Fitting a minibinder to a DUF982 protein

How can a small helical protein grip a surface that is both oily and charged? The site on this target, a DUF982 domain-containing protein from Rhizobiaceae, mixes leucines and a tryptophan with acidic and basic side chains. A binder has to cover the hydrophobic parts while leaving the charges with a partner or with water.

The target sequence is: MRRGHWERPITYEEDNRGGYRTIWSAEEAAHALLLMWPVDDGDEYWEAQRVCLAVMEGERSAEDARIAFLKAAAEAGVFVRGQ

The starting binder, 66 residues long, is: MKKKKKKKLYKKAKKIMKKFSSSELKALLKLLKKYYKKLSEKALKRFLRLAERFIKYEKKASKKKN

Predicted complex (target, then binder):
């Protein structure tokens, strides 16, 4: 069953004061990018939205969404914890 | 009253997305259906902007076929 879930979650900083959020899937990533992202434009932002939506439809791997989300986070200046 | 405006926008977006059969628009519609009652006006505007940009993106992608 392809649900776009990652084996390891992504934990990222919502602000620069220690508010963190943990997501486990492409759907959760798409939701974060749509509702709570600090920007709403940018090449990587658009790519991440597109990829996450495609993963939700089973057309791309969950790993593709993970990679795209991380690039969007870097573009937006959103810190992602490795651990 | 306010539900009437949101319902109108929802139906309009659905009709537009139905015209395009891309997977991304299907997924976006699913998110809209799941969360539209919880969306603020700001979030709904962001949804509409995304829908428009995906349509524009789809046009660019088909143009770059080489």
């Amino acid at each position: 069953m392809r649900r776009g879930h990652w084996e390891r979650p992504i934990t990222y900083e919502e602000d620069n004061r220690g508010g963190y959020r943990t997501i486990w899937s492409a759907e959760e990533a798409a939701h974060a990018l749509l509702l709570m992202w600090p920007v709403d434009d940018g090449d990587e932002y658009w790519e991440a939205q597109r990829v996450c939506l495609a993963v939700m439809e089973g057309e791309r791997s969950a790993e593709d969404a993970r990679i795209a989300f991380l690039k969007a986070a870097a573009e937006a200046g959103v810190f992602v914890r490795g651990q | 009253m306010k539900k009437k405006k949101k319902k109108k926008l929802y139906k309009k977006a659905k009709k537009i997305m139905k015209k395009f059969s891309s997977s991304e628009l299907k997924a976006l519609l699913k998110l809209l259906k799941k969360y539209y009652k919880k969306l603020s006006e700001k979030a709904l505007k962001r949804f509409l902007r995304l829908a428009e940009r995906f349509i524009k993106y789809e046009k660019k992608a088909s143009k770059k076929k080489n």

Every structure here is computed, and every change in binding is a prediction rather than a measurement. Each round mutates the best binder so far, called the parent sequence, and is judged against it.

What happens when A43G removes a methyl group from the binder's third helix? The modelled interface is about as good as before. The alanine rests against target L35, whereas glycine only grazes target L34, so this small contact seems dispensable. The parent sequence stays.

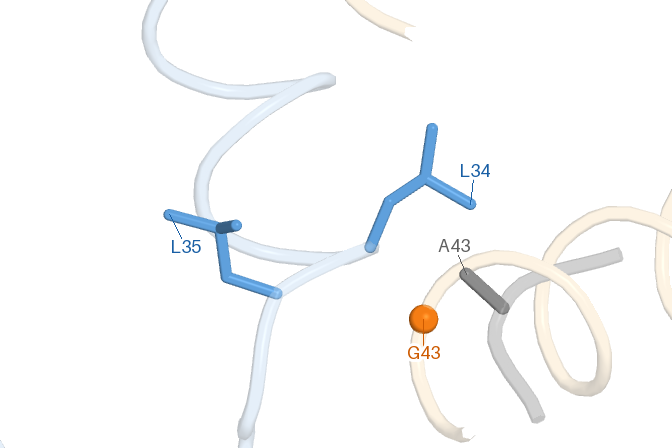
Binder mutation A43G is shown with target L34 and L35; in the close-ups the old side chain is gray, the new one orange and the target's residues blue. Throughout, dashed lines are the polar contacts of just the one model drawn; the discussion ignores those that don't recur across predictions.

How does K26M/K30I/A43V fare? By the model, it is far less likely to bind, and it is dropped. In the parent sequence, both lysines sit on the second helix and meet target E57, K30 through a salt bridge. The variant cannot be placed reliably. Stripping positive charge from beside that glutamate may be the cause, though the bulkier V43 could contribute.

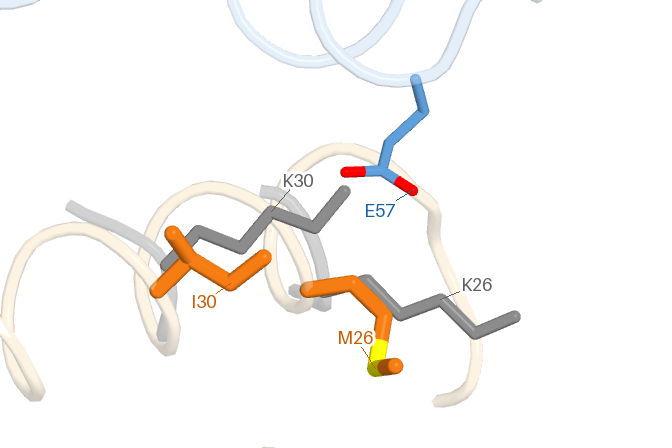
K30I and K26M are shown with target E57, the variant laid onto the earlier design's pose.

And S23K/R53D/F54D? The modelled interface deteriorates sharply, so this too is discarded. Binder S23 had hydrogen-bonded to target E59, R53 had paired with target D41, and F54 had covered target W46, R50 and L53. No trustworthy pose remains. Aspartates would plausibly repel D41 and cover hydrophobic surface poorly, but the effects cannot be separated.

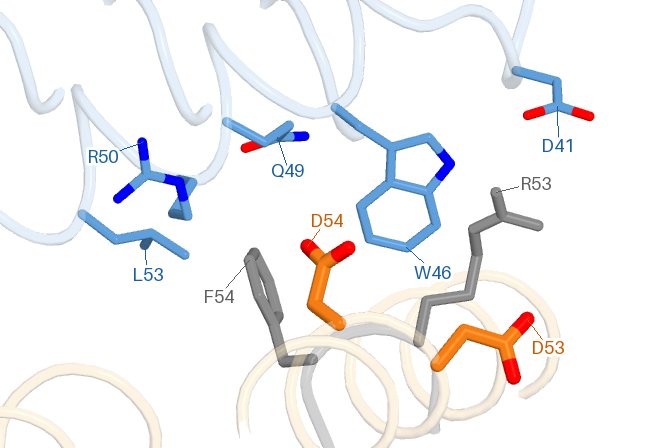
F54D and R53D are shown with target D41, W46, Q49, R50 and L53, the variant laid onto the earlier design's pose.

Does Y35A make a difference? Hardly any, by the model, and the parent sequence is retained. The tyrosine lay against target H31. Alanine touches target L35 instead, while binder L31 picks up the histidine, which may compensate for the missing ring.

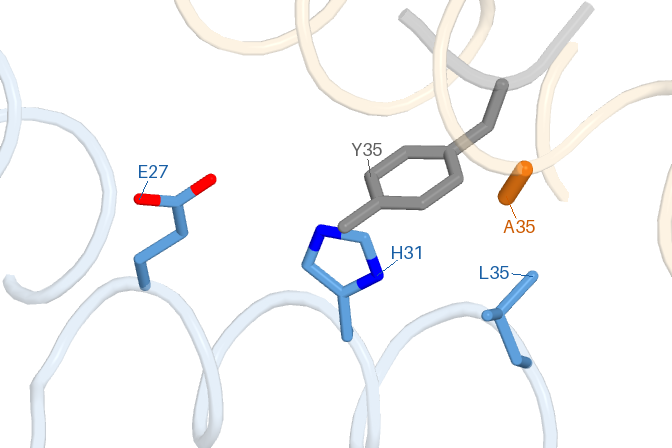
Y35A is shown with target E27, H31 and L35.

What comes of K38E/A43G/Y57E? The modelled interface improves, and this becomes the parent sequence. Binder K38 had no lasting contact, but E38 hydrogen-bonds to target H31. At binder position 57, a hydrogen bond to target R50 becomes a salt bridge, and binder Y35 gains a hydrogen bond to target E27. Since A43G alone was neutral, the glutamates are the likelier source of the gain.

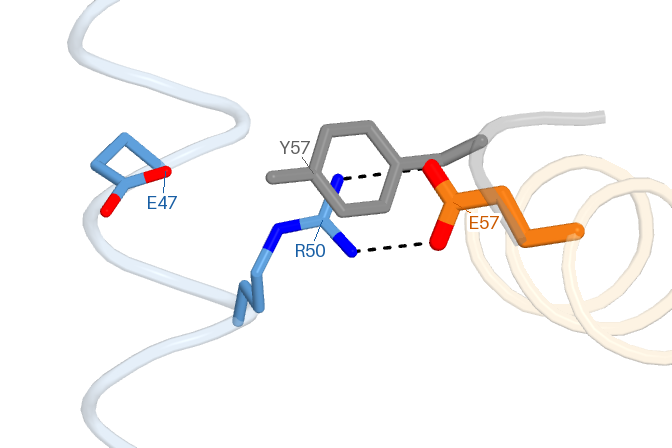
Y57E is shown with target E47 and R50.

Where does R53Y lead? The predicted chance of binding is little changed, and the arginine stays. Binder R53 lies on target W46, but also near the positive target R50. Tyrosine removes that repulsion yet loses the tryptophan, and the salt bridge from binder E57 goes too, so the effects may cancel.

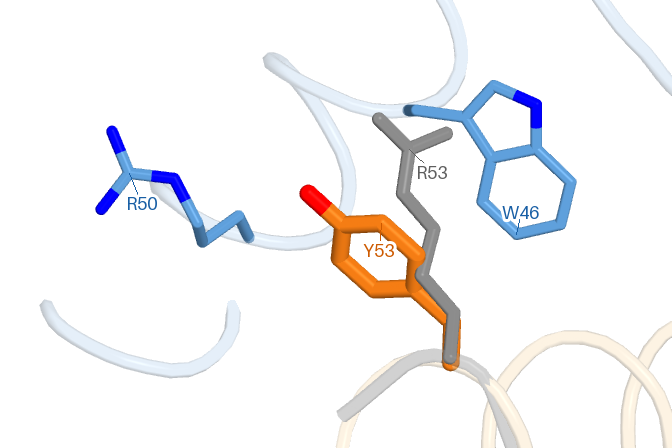
R53Y is shown with target W46 and R50.

What does S23P/L39A/F54L do? It is much more likely to bind, by the model, and all three mutations are carried forward. P23 gives up serine's hydrogen bond and nestles against target E57 and E59; proline often suits a position near the start of a helix. Binder A39, in a loop, and L54 touch the target only lightly. Elsewhere, binder E24 reaches target A54 and escapes repulsion from target E59, while binder R46 forms a salt bridge with target D40. The binder may simply sit better as a whole.

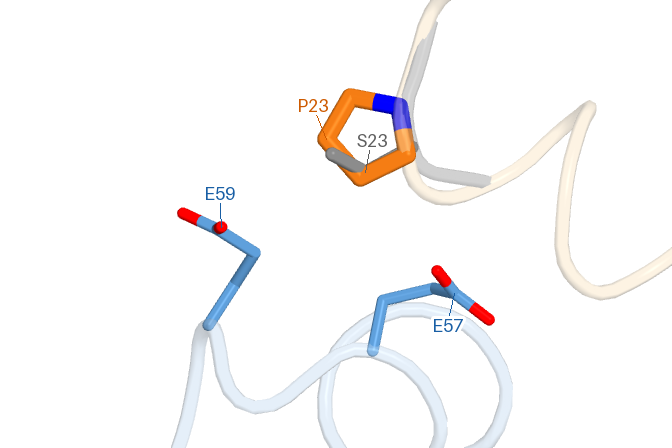
S23P is shown with target E57 and E59.

What is the effect of M1S, at the binder's N-terminus? The modelled interface improves, and serine joins the parent sequence. Neither residue stays in touch with the target, so the contacts do not explain the gain.

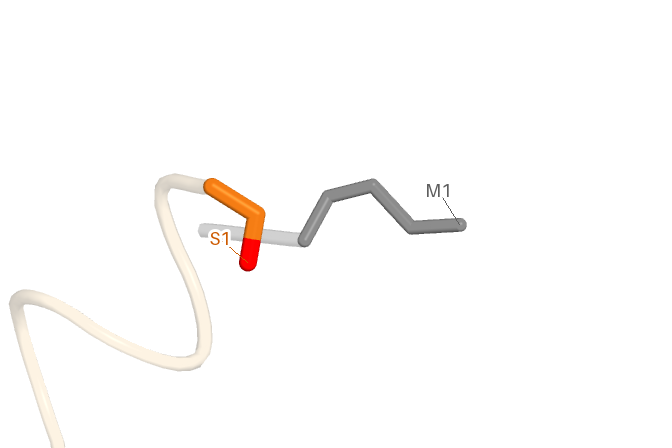
M1S is shown, with no target residue close enough to draw.

Does K26R shift the prediction? The modelled interface holds level, and the lysine is kept. Arginine turns a simple contact with target E57 into a salt bridge, but binder K30 already pairs with that glutamate, so another partner may add little.

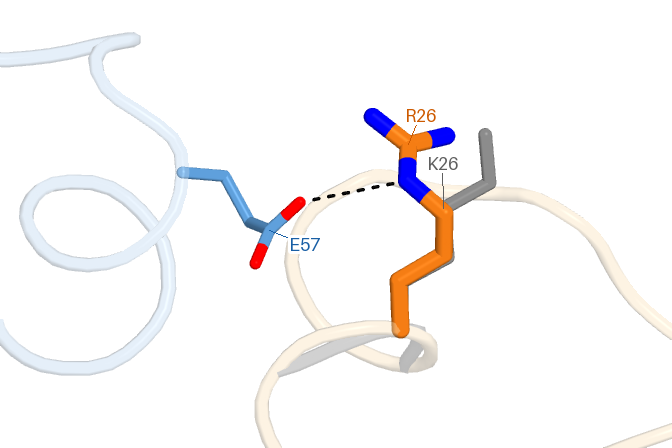
K26R is shown with target E57.

What about L31F/F47I? The model finds it more likely to bind, making it the new parent sequence. Binder L31 touched target E27 and M56, whereas F31 spreads across target A30, H31, L34 and L35, a largely hydrophobic patch suited to a flat ring. I47 keeps the contact with target L34, which binder L50 now also meets. The ring may fill the patch while the smaller isoleucine makes room, though neither is tested alone.

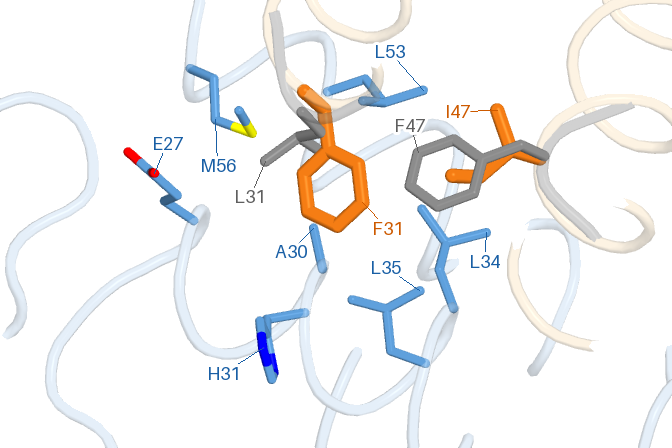
L31F and F47I are shown with target E27, A30, H31, L34, L35, L53 and M56.

How does the binder respond to E57L? It is about as likely to bind, by the model, so the glutamate remains. By now binder E57 only brushes target R50, and leucine is just as loosely placed by target W46 and R50. The position appears peripheral.

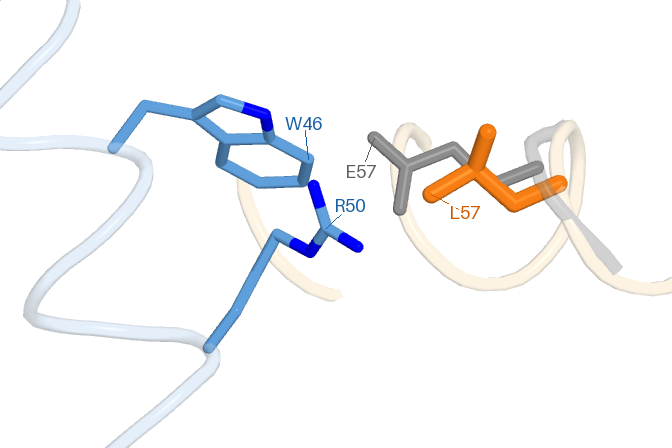
E57L is shown with target W46 and R50.

What follows from K3E/E24L/N66Q? The modelled interface neither improves nor deteriorates appreciably, and nothing is adopted. Binder positions 3 and 66 lie away from the target. L24 keeps the glutamate's contacts with target L53 and A54 and adds target R50, but binder L50 lets go of target L53, perhaps an even trade.

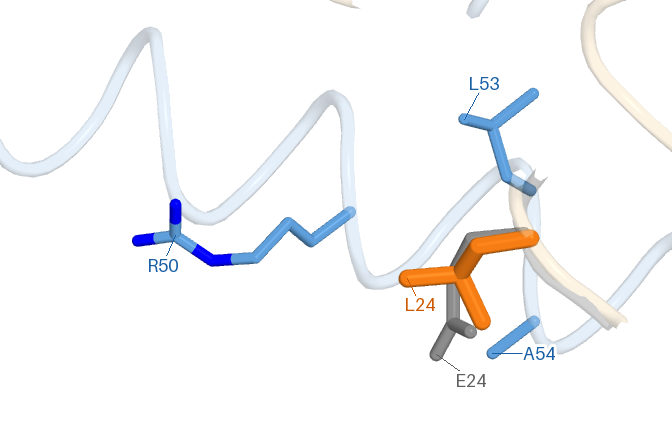
E24L is shown with target R50, L53 and A54.

How does R53L/E57P turn out? The modelled interface deteriorates, and the pair is rejected. Leucine still lies on target W46, while proline loses the faint contact with target R50. Since leucine was tolerated at binder position 57, the likelier trouble is proline disrupting the third helix, although R53L is not tested separately.

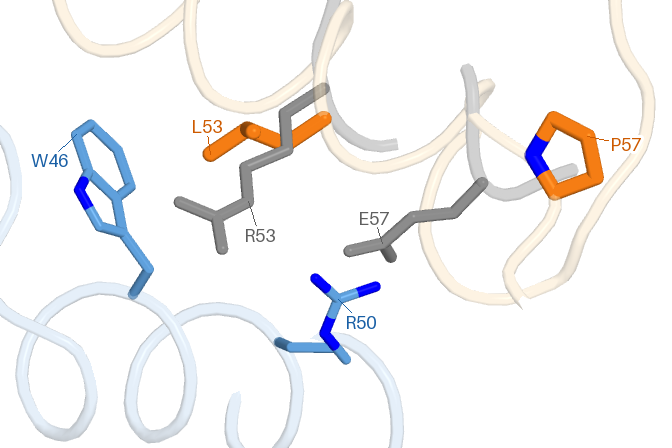
R53L and E57P are shown with target W46 and R50.

What of E24M/F31I/Y35M? Binding becomes less likely, by the model, so the parent sequence stands. Binder M24 makes the same contacts as the tolerated leucine. I31, however, gives up target A30 and L35 while gaining M56, and M35 cannot keep tyrosine's hydrogen bond to target E27. Binder E38 also loses its bond to target H31. Thinner coverage and lost polar contacts probably both matter.

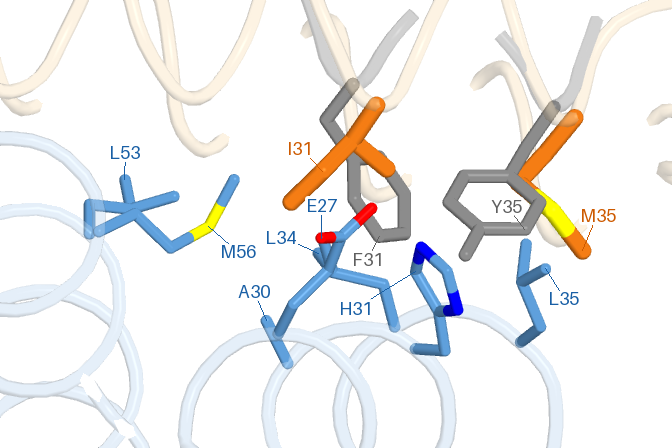
F31I and Y35M are shown with target E27, A30, H31, L34, L35, L53 and M56.

What does Y35S/I47F/L54M bring? The modelled interface deteriorates greatly, and none of the mutations is kept. Binder S35 loses target E27 and H31, and M54 slips off target R50. F47 still meets target L34, but binder P23 comes away from target E57 and E59. With F31 present, a ring at position 47 may crowd the binder and tilt it.

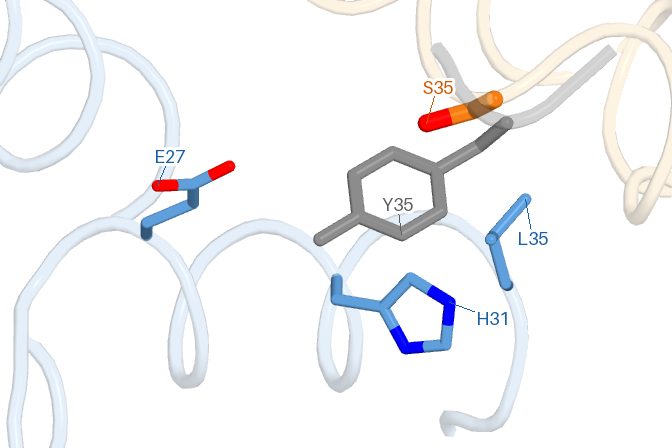
Y35S is shown with target E27, H31 and L35.

How does L28F/F31M compare? It is far less likely to bind, by the model, and is set aside. Binder F28 touches target L53 just as leucine did. M31 leaves target L34 and L35 for E27 and M56, and binder R46 loses target W37 and its salt bridge to target D40. Extra bulk at 28, the missing ring at 31, or both may unseat the binder.

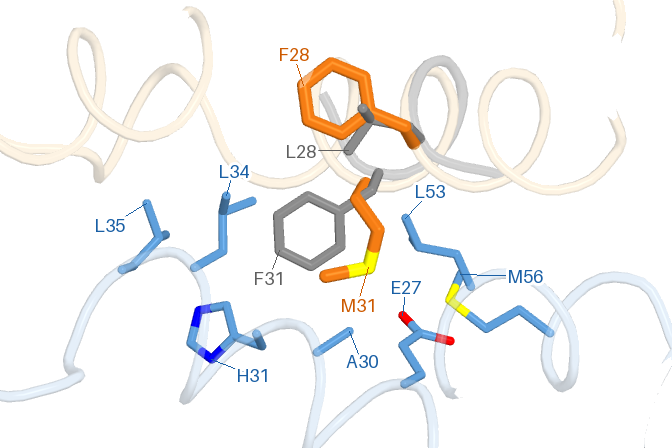
F31M and L28F are shown with target E27, A30, H31, L34, L35, L53 and M56.

What happens with F31Y/K34L/E57D? The modelled interface deteriorates, leaving the parent sequence in place. Binder Y31 hydrogen-bonds to target H31 and binder D57 pairs with target R50. Yet Y31 no longer touches target A30, K34L removes the salt bridge to target E27, and binder R46 loses side-chain contact with target L34 and W37. The new polar bonds apparently do not repay these losses.

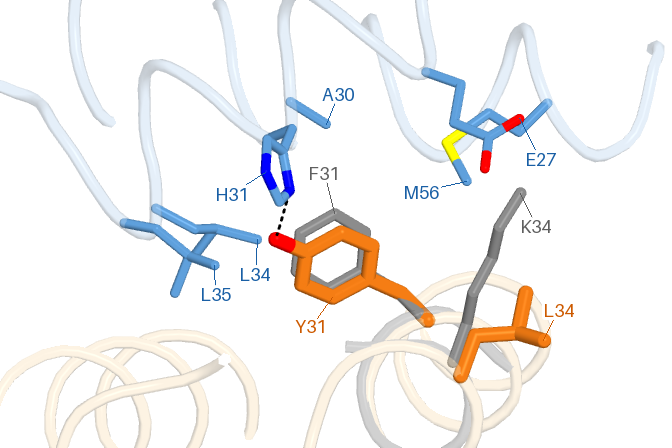
F31Y and K34L are shown with target E27, A30, H31, L34, L35 and M56.

Where does A27I/F31N leave the design? By the model it is less likely to bind, and it is not retained. Binder I27 adds target M56 to alanine's contacts, but binder L28 loses target L53. The small, polar N31 abandons the patch the phenylalanine covered, a plausible cost, though crowding at 27 could share the blame.

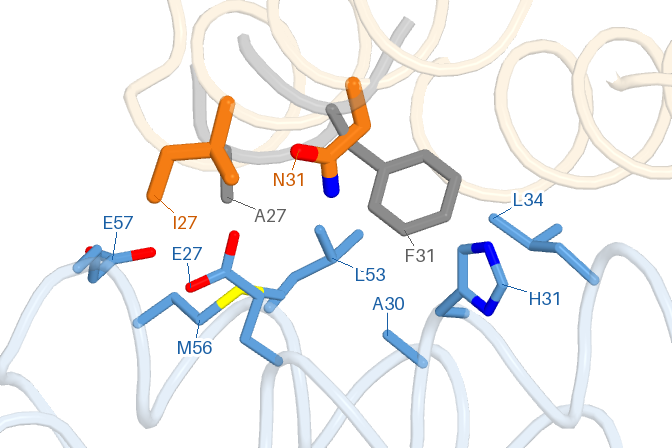
F31N and A27I are shown with target E27, A30, H31, L34, L53, M56 and E57.

And what does K26R/I47F/R53F yield? The modelled interface deteriorates markedly, and the parent sequence is unchanged. Binder R26 pairs with target E57 and F53 keeps target W46, but F47 scarcely reaches target L34, and the salt bridge to target D40 passes from binder R46 to R49. Earlier, K26R was neutral, as was a tyrosine ring at 53, so suspicion falls again on I47F, without proof.

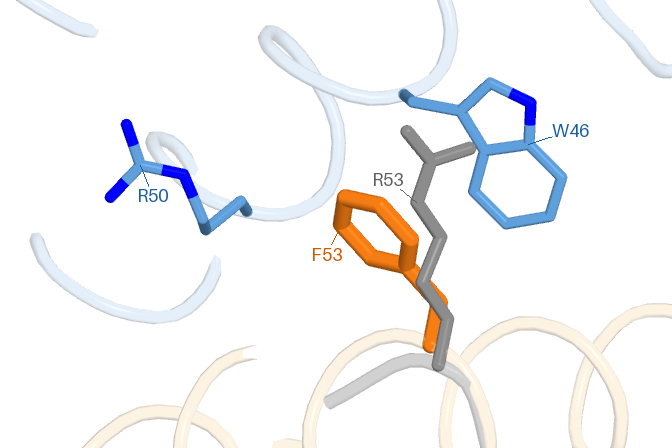
R53F is shown with target W46 and R50.

The best design overall carries M1S/S23P/L31F/K38E/L39A/A43G/F47I/F54L/Y57E. By the model it is far more likely to bind than the start, and its interface is predicted with confidence.

Its sequence is: SKKKKKKKLYKKAKKIMKKFSSPELKALLKFLKKYYKEASEKGLKRILRLAERLIKEEKKASKKKN

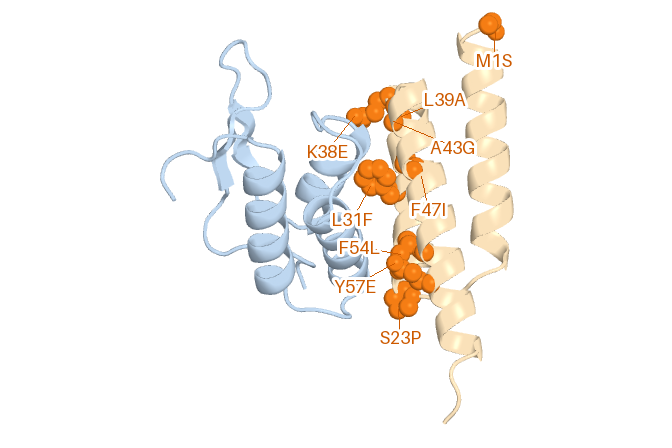
The final complex shows the target in pale blue and the binder in pale orange, with side chains that differ from the start as orange spheres.

What, then, does this target want? The predictions favor a hydrophobic center: phenylalanine at binder position 31 over target A30, H31, L34 and L35, isoleucine at 47 beside it, and compact A27, L28 and L50 around target L53. Proline at 23 and leucine at 54 belong to the largest gain, although neither is isolated.

Around that center, they favor complementary polar groups: binder K30 for target E57, K34 and Y35 for target E27, E38 for target H31, and R46 and R49 for the loop around target D40, with R46 supplying both a salt bridge and backbone hydrogen bonds. Binder positions 24 and 57 allow some latitude.

Judging from combined mutations, the predictions disfavor replacing F31, pairing it with phenylalanine at 47, removing the lysines that face target glutamates, placing aspartates at 53 and 54, and putting proline inside the third helix.